Researcher: The site on this bacterial MmcQ/YjbR family DNA-binding protein mixes nonpolar side chains with acidic and basic ones. A binder has to cover greasy surface without stranding the charges beside it. Our candidate is a helical minibinder of 75 residues.

Target: MGNREGPVAKRLSNPSDLMRDTARAMQSVDEGTSCSQSAFKVKGKAFFYVGEQGGRFKAMFKLDQSLGEAQDMADEAPKDVQVGKNGWVTARFSTEQPMPSRLWKKWLKESYKSAAGQGPVTSGEPRN

Starting binder: MSAYEERLLDSLRPPLRYVFRKIHRAAVRPGVSARELREALEDAREALPHVKDPEVRRVMEELAREARRRLRRLQ

The two are predicted to dock like this:
Amino acid sequence: MGNREGPVAKRLSNPSDLMRDTARAMQSVDEGTSCSQSAFKVKGKAFFYVGEQGGRFKAMFKLDQSLGEAQDMADEAPKDVQVGKNGWVTARFSTEQPMPSRLWKKWLKESYKSAAGQGPVTSGEPRN
Amino acid sequence: MSAYEERLLDSLRPPLRYVFRKIHRAAVRPGVSARELREALEDAREALPHVKDPEVRRVMEELAREARRRLRRLQ
Repeated sequence: MGNREGPVAKRLSNPSDLMRDTARAMQSVDEGTSCSQSAFKVKGKAFFYVGEQGGRFKAMFKLDQSLGEAQDMADEAPKDVQVGKNGWVTARFSTEQPMPSRLWKKWLKESYKSAAGQGPVTSGEPRN
Repeated sequence: MSAYEERLLDSLRPPLRYVFRKIHRAAVRPGVSARELREALEDAREALPHVKDPEVRRVMEELAREARRRLRRLQ
């Protein structure tokens, strides 16, 4: 069972794996895994979930500046994008039509910064 | 965007619609920056293998060609 022919052309890879790798590489991130779902936290605050559900992928981001963008998508296709409470956005996608890399990287970074940006000590309490 | 182009979007799910709109803006709107052109072109290159409808693919390829021409003019 050695390697078979590797395709010369770049495979259209599973983007949930790349999302996990990207979140995992962020500073001070903890990952919890259960039943093919991953939850990512920084300083005890969840900022990103990703998993497989019913043959599709589901990613969740906590957004602020990008909420308008997400709401426009949700209005257009409510089965694929939902804007929930407290800025949580769910996007469903597939390997056949994945989330664009620049879009999910932007949302991931935004969500991470929100959770990590001030830390428990500096939040709301600047020293002079 | 034209009524024809809006109907083409009906064959795309929201992730690919997002890219289509982005490359359309890059090809058509005046005053688009070099950064915006490069980003739209990169996003379109990533998305095109996932576009199954040949009419949509052809239009996206033409939009990308126009965006490349505009980018060359800014360099």

How are edits to the binder judged?

Modeller: Each variant is compared with the parent, the best design so far. Every structure and outcome here is a computed prediction, and none is a measurement.

Researcher: Take D43S+H50F. Binder Asp43 forms a salt bridge with target Arg102, while His50 rests on target Pro98 and hydrogen-bonds to the backbone of target Glu96.

Modeller: Predicted affinity is far lower, and no reliable bound arrangement emerges. Losing either polar link could matter, and this pair cannot separate them.

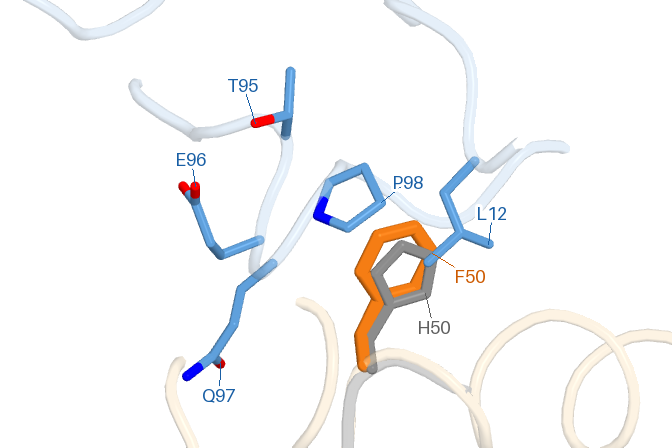
H50F is overlaid on the parent's pose, with the old side chain gray, the new one orange, and target residues including Glu96 and Pro98 blue. These views use one predicted model apiece and draw its polar contacts as dashes; the text follows the consensus of the predictions, so the two can differ.

Researcher: What about Y18K? Binder Tyr18 lies against target Glu69, Met73, Pro100 and Leu103.

Modeller: That is expected to hurt. Lysine makes a salt bridge with target Glu69 but leaves the nonpolar residues, so the new charge pair probably cannot repay the ring's lost packing.

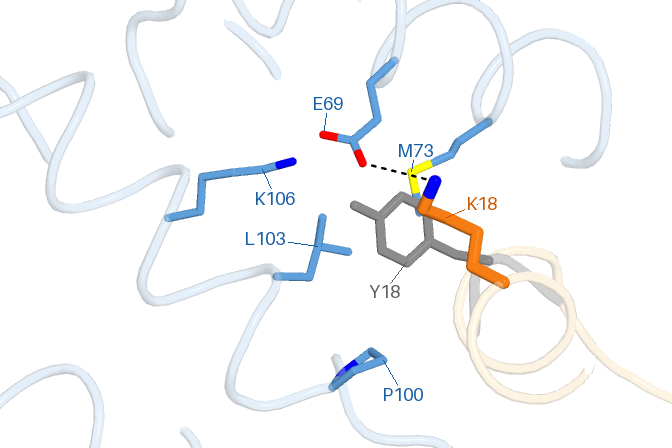
Y18K is shown with target Glu69, Met73, Pro100 and Leu103.

Researcher: And R13L+R21D? Binder Arg13, in a loop, pairs with target Asp80 and makes a backbone hydrogen bond to target Gln97. Binder Arg21 pairs with target Glu76.

Modeller: The modelled interface deteriorates. Leu13 only leans on target Gln97, and Asp21 has no lasting partner. Removing positive charges from an acidic stretch of the target is the likely cost.

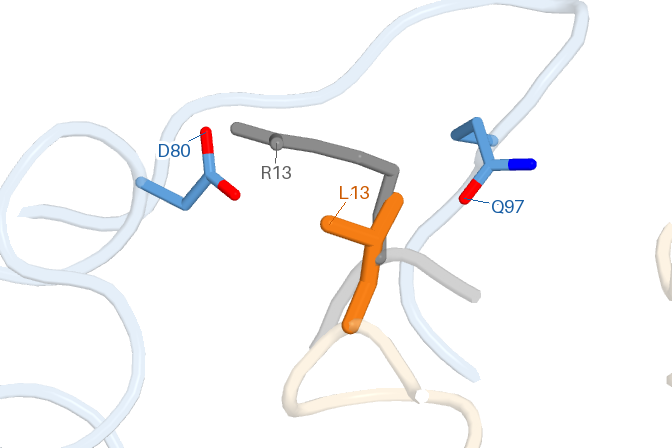
R13L appears beside target Asp80 and Gln97.

Researcher: R13V+E46T+H50Y changes binder Arg13 and His50 again, along with Glu46, which hydrogen-bonds to the side chain and backbone of target Ser101. What happens?

Modeller: Predicted affinity is much lower, with no trustworthy placement of the binder. Several polar contacts are disturbed together, so no single edit takes the blame.

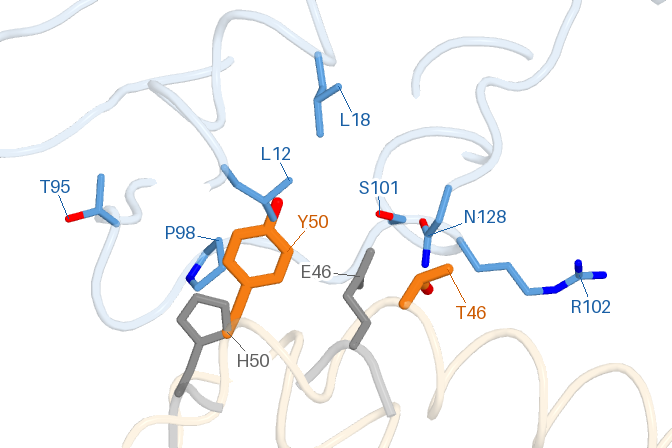
H50Y and E46T are shown with target Thr95, Pro98, Ser101 and Arg102.

Researcher: How does D43Q fare alone, replacing the aspartate paired with target Arg102?

Modeller: It is expected to hurt badly, and the binding geometry becomes uncertain. Glutamine can hydrogen-bond but is neutral and longer, which suggests that polarity alone is insufficient here.

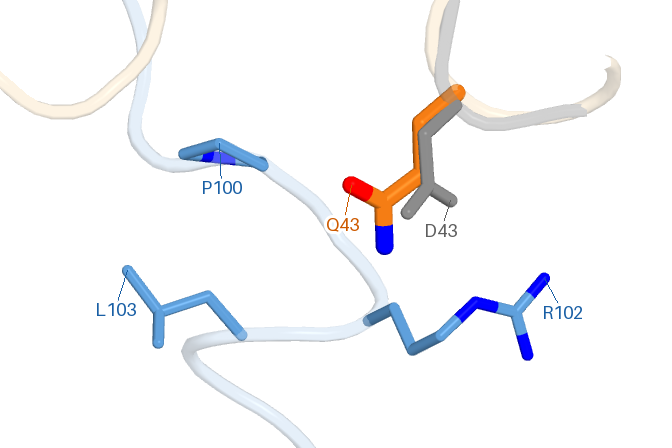
D43Q is overlaid on the parent's pose near target Pro100, Arg102 and Leu103.

Researcher: And D43W, facing that same arginine?

Modeller: The modelled interface deteriorates sharply, again without a dependable pose. Tryptophan can stack on arginine in principle, but here it apparently cannot replace a small carboxylate.

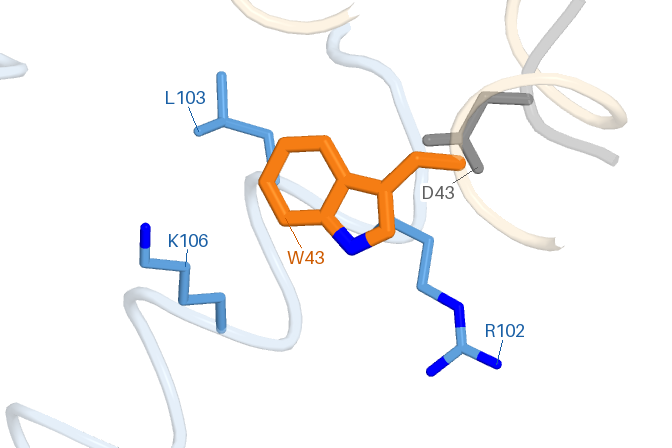
D43W is drawn with target Arg102, Leu103 and Lys106.

Researcher: D43E+H50Y alters the partner of target Arg102 and the histidine on target Glu96 and Pro98. What follows?

Modeller: Far lower predicted affinity, and a placement too uncertain for reading contacts. Glutamate keeps the charge, so its extra length may be the trouble, although the tyrosine edit clouds that inference.

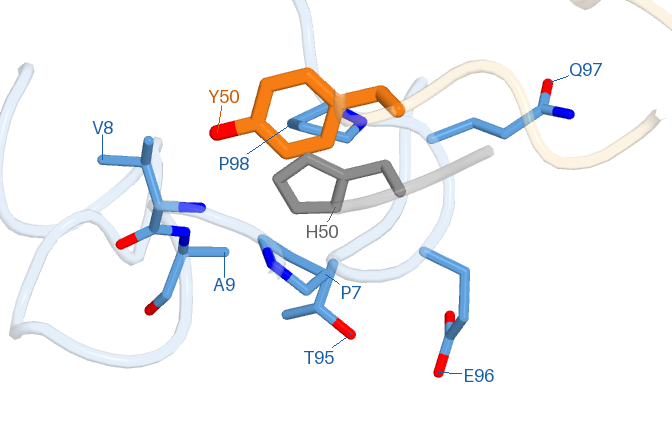
H50Y is shown near target Thr95, Glu96, Gln97 and Pro98.

Researcher: What of E39R? Binder Glu39, on the third helix, also lies against target Arg102.

Modeller: This edit is expected to hurt. Arg39 still touches target Arg102, but brings positive charge close to positive charge, so repulsion is the probable cause.

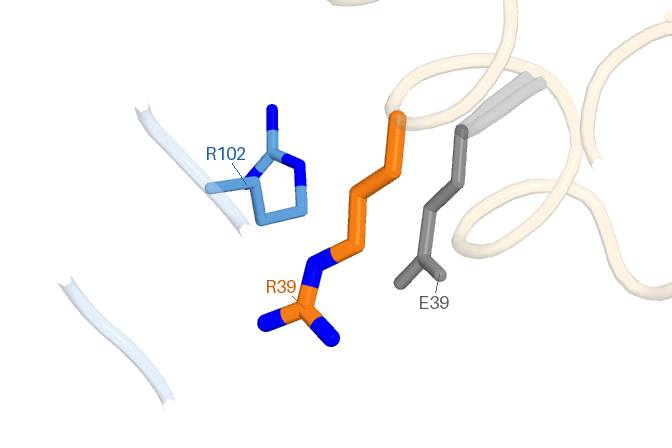
E39R is drawn beside target Arg102.

Researcher: Consider R13N+Y18F. The arginine contacts target Asp80 and Gln97, and the tyrosine covers the target patch around Met73 and Pro100.

Modeller: Predicted affinity is lower. Asn13 hydrogen-bonds with target Gln97 but has no salt bridge to Asp80. Phe18 keeps target Glu69, Met73 and Leu103 while losing Pro100. Either loss might be responsible.

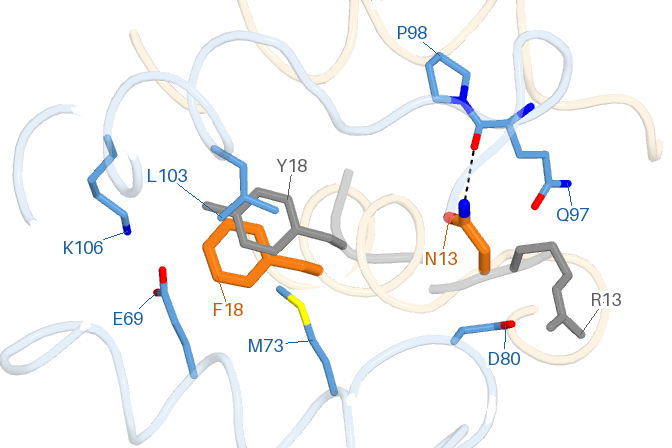
Y18F and R13N appear with target Glu69, Met73, Asp80, Gln97 and Leu103.

Researcher: What about L16I+H50Y? Binder Leu16 touches target Gln97, and His50 contacts target Glu96 and Pro98.

Modeller: The modelled interface improves, and this variant becomes the parent. Ile16 stays on target Gln97, which binder Pro15 now touches too. Tyr50 rests on target Pro98 without histidine's hydrogen bond, and binder Arg13 loses its backbone bond. Snugger packing may compensate, though neither edit is isolated. Tyrosine is evidently tolerable here, which casts suspicion on its earlier companions.

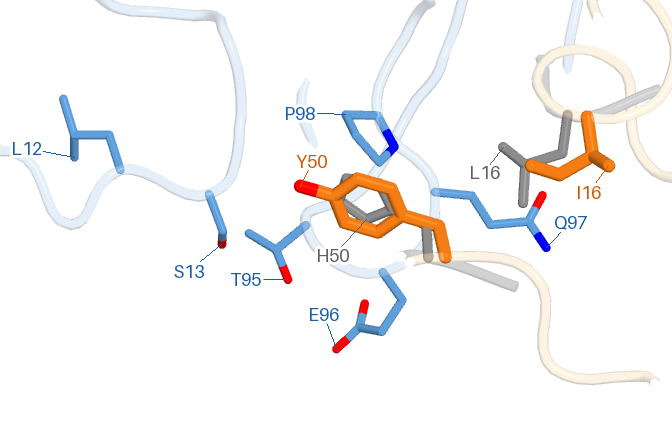
H50Y and L16I are shown with target Glu96, Gln97 and Pro98.

Researcher: And P14F? That binder loop proline sits against target Ala77 and Asp80.

Modeller: Predicted affinity is higher, so Phe14 is carried forward. It reaches target Met73, Val81, Ala91, Met99 and Leu103, still touches Asp80, and adds a backbone hydrogen bond to that aspartate. The ring probably fills a nonpolar hollow beyond proline's reach, and replacing proline also frees a backbone NH.

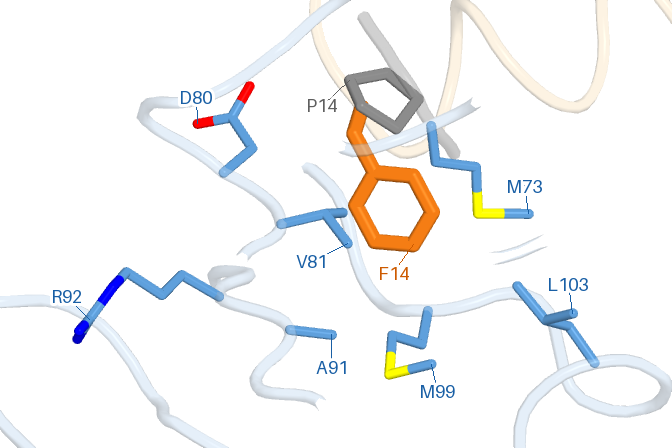
P14F is shown among target Met73, Asp80, Val81, Ala91, Met99 and Leu103.

Researcher: How about R38E? Binder Arg38, on the third helix, has no persistent contact with the target.

Modeller: Predicted affinity is essentially unchanged, and the parent stays. Glutamate finds no partner either, presumably why the charge reversal matters so little.

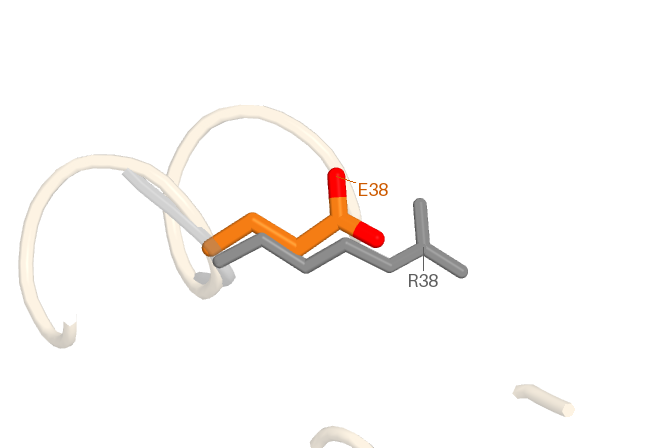
R38E is shown with no target residue near enough to draw.

Researcher: What does Y50K do? In the current parent, Tyr50 lies against target Glu96 and Pro98.

Modeller: The modelled interface holds level, so tyrosine remains. Lysine keeps target Pro98 and hydrogen-bonds to the backbone of target Thr95, while contacts around target Arg102 reshuffle. It looks like an even trade.

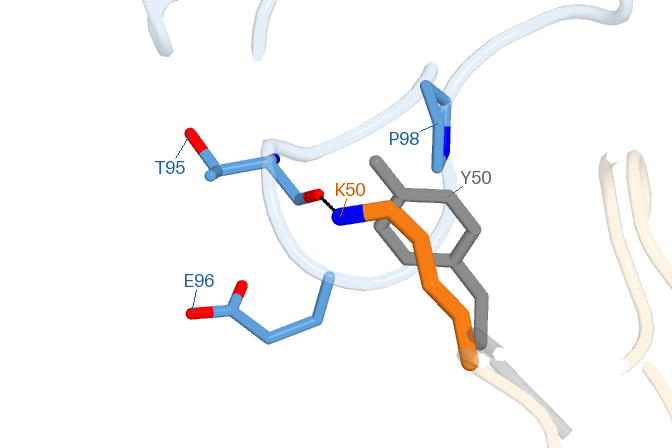
Y50K appears with target Thr95, Glu96 and Pro98.

Researcher: And R17M? In this parent, binder Arg17 forms a salt bridge with target Glu76.

Modeller: It is expected neither to help nor to hurt, and is not kept. Methionine lies against target Glu76 and Ala77, so added packing may offset the missing charge pair.

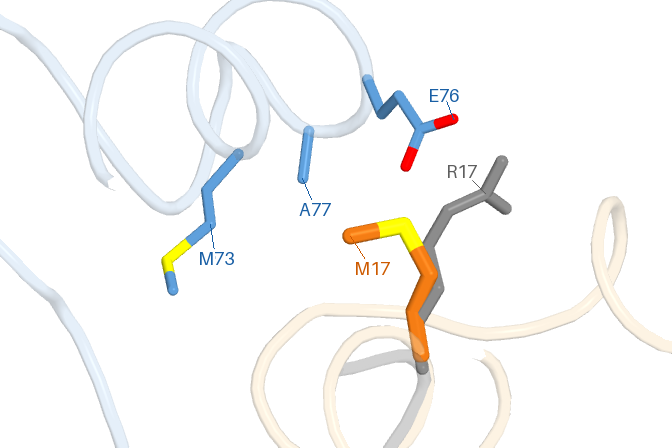
R17M is drawn with target Met73, Glu76 and Ala77.

Researcher: R29G+R38E changes a loop arginine and a helix arginine, neither in steady touch with the target. Any effect?

Modeller: Predicted affinity stays about the same, as does the parent. Neither new residue engages the target. A salt bridge to target Arg102 passes from binder Glu42 to Glu39, apparently at no cost.

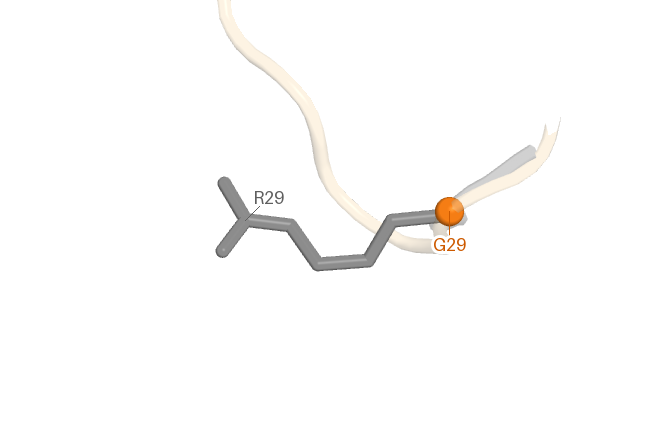
R29G is shown without target residues, since none lies close enough.

Researcher: What about D43E by itself? Binder Asp43 still touches target Arg102 and pairs with its charge.

Modeller: The modelled interface deteriorates. Glu43 touches the arginine but loses the salt bridge, and binder Glu39 gaining one does not make up for it. With charge conserved, this suggests that aspartate's shorter reach positions the carboxylate better.

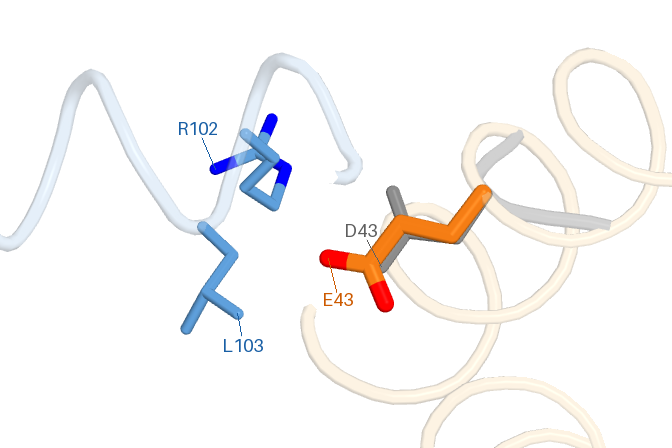
D43E is shown beside target Arg102 and Leu103.

Researcher: Take R13W+E42A+K52H. Binder Arg13 pairs with target Asp80, though close to target Arg56. Binder Glu42 pairs with target Arg102, and binder Lys52 has no regular partner.

Modeller: Together they are expected to hurt greatly. Trp13 rests on target Gln97, Ala42 scarcely reaches target Arg102, and His52 stays unengaged. Binder Arg17 also loses its bridge to target Glu76. The combined loss of charge pairs is a plausible cause.

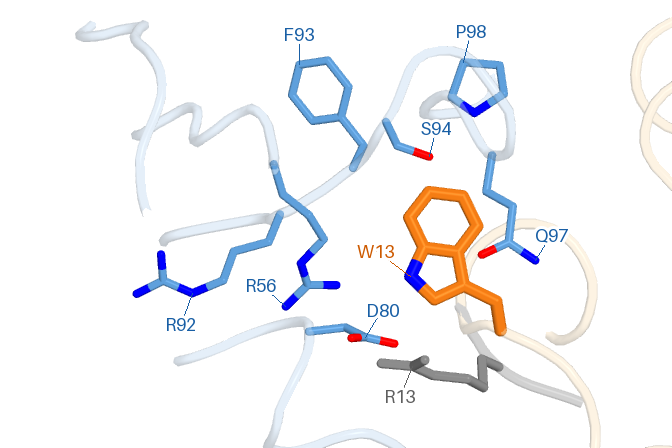
R13W appears with target Arg56, Asp80, Arg92 and Gln97.

Researcher: And R13Y+P15I? Besides the partner of target Asp80, this changes binder Pro15, which lies along target Gln97, Pro98, Met99 and Pro100.

Modeller: Predicted affinity comes out lower. Tyr13 touches target Gln97 instead of Asp80, Ile15 keeps the proline's neighbours except Gln97, and binder Phe14 slips off target Leu103. The missing salt bridge is again a suspect, but altered packing could contribute.

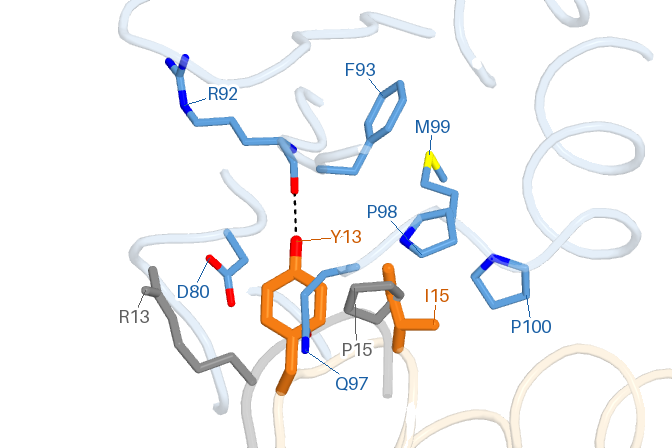
P15I and R13Y are drawn with target Asp80, Gln97, Pro98, Met99 and Pro100.

Researcher: What about I16L+R17K+Y50K? Ile16 touches target Gln97, Arg17 pairs with target Glu76, and Tyr50 lies on target Glu96 and Pro98.

Modeller: The combination is expected to help, and becomes the parent. Leu16 keeps target Gln97, Lys17 touches target Glu76 without a salt bridge, and Lys50 keeps target Pro98 while bonding to the Thr95 backbone. Elsewhere, binder Pro15 trades target Pro100 for Phe93, and binder Tyr18 hydrogen-bonds to target Arg102. Y50K alone gives several of these changes without a gain, so the contacts do not clearly explain the result.

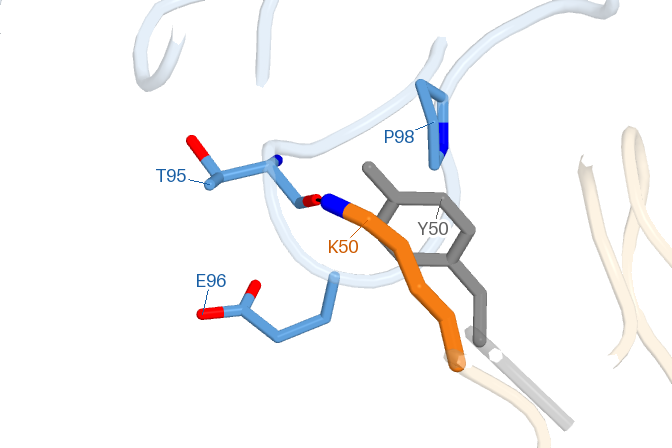
Y50K is shown against target Thr95, Glu96 and Pro98.

Researcher: Which design is best overall?

Modeller: That one, with a confidently modelled interface and far higher predicted affinity than the start. Since position 16 is leucine again, its net edits are P14F+R17K+H50K.

Final binder: MSAYEERLLDSLRFPLKYVFRKIHRAAVRPGVSARELREALEDAREALPKVKDPEVRRVMEELAREARRRLRRLQ

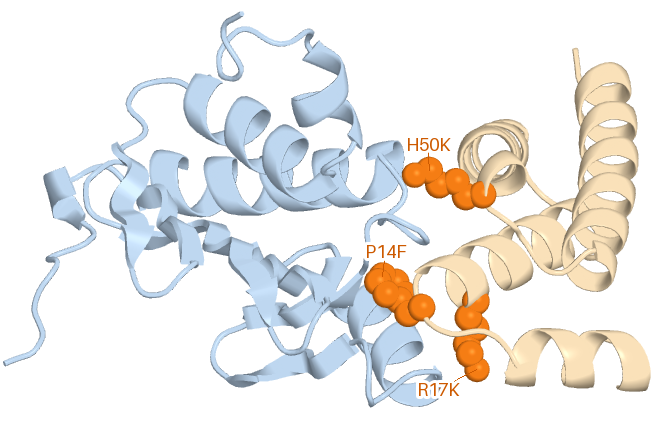
The final complex has the target in pale blue and the binder in pale orange, with side chains that differ from the start as orange spheres.

Researcher: So what does this target want from a binder?

Modeller: The predictions favor a nonpolar centre flanked by matched charges. Binder Phe14, the only edit to give a gain by itself, covers the target patch around Met73, Val81 and Met99. Binder Pro15 and Tyr18 extend that packing, and lysine is a poor substitute for the ring at 18.

Facing target Arg102, they favor aspartate specifically at binder position 43, with acids nearby at 39 and 42. Facing target Asp80 and Glu76, they favor binder Arg13 and Arg21, while binder Glu46 holds target Ser101, though the evidence for these and for binder Pro15 and Glu42 comes only from combined edits. Binder positions 16, 17 and 50 accept some variety, and 29 and 38 seem to matter little. The things to avoid are lengthening or neutralizing binder Asp43, adding positive charge beside target Arg102, and giving up the salt bridge to target Asp80.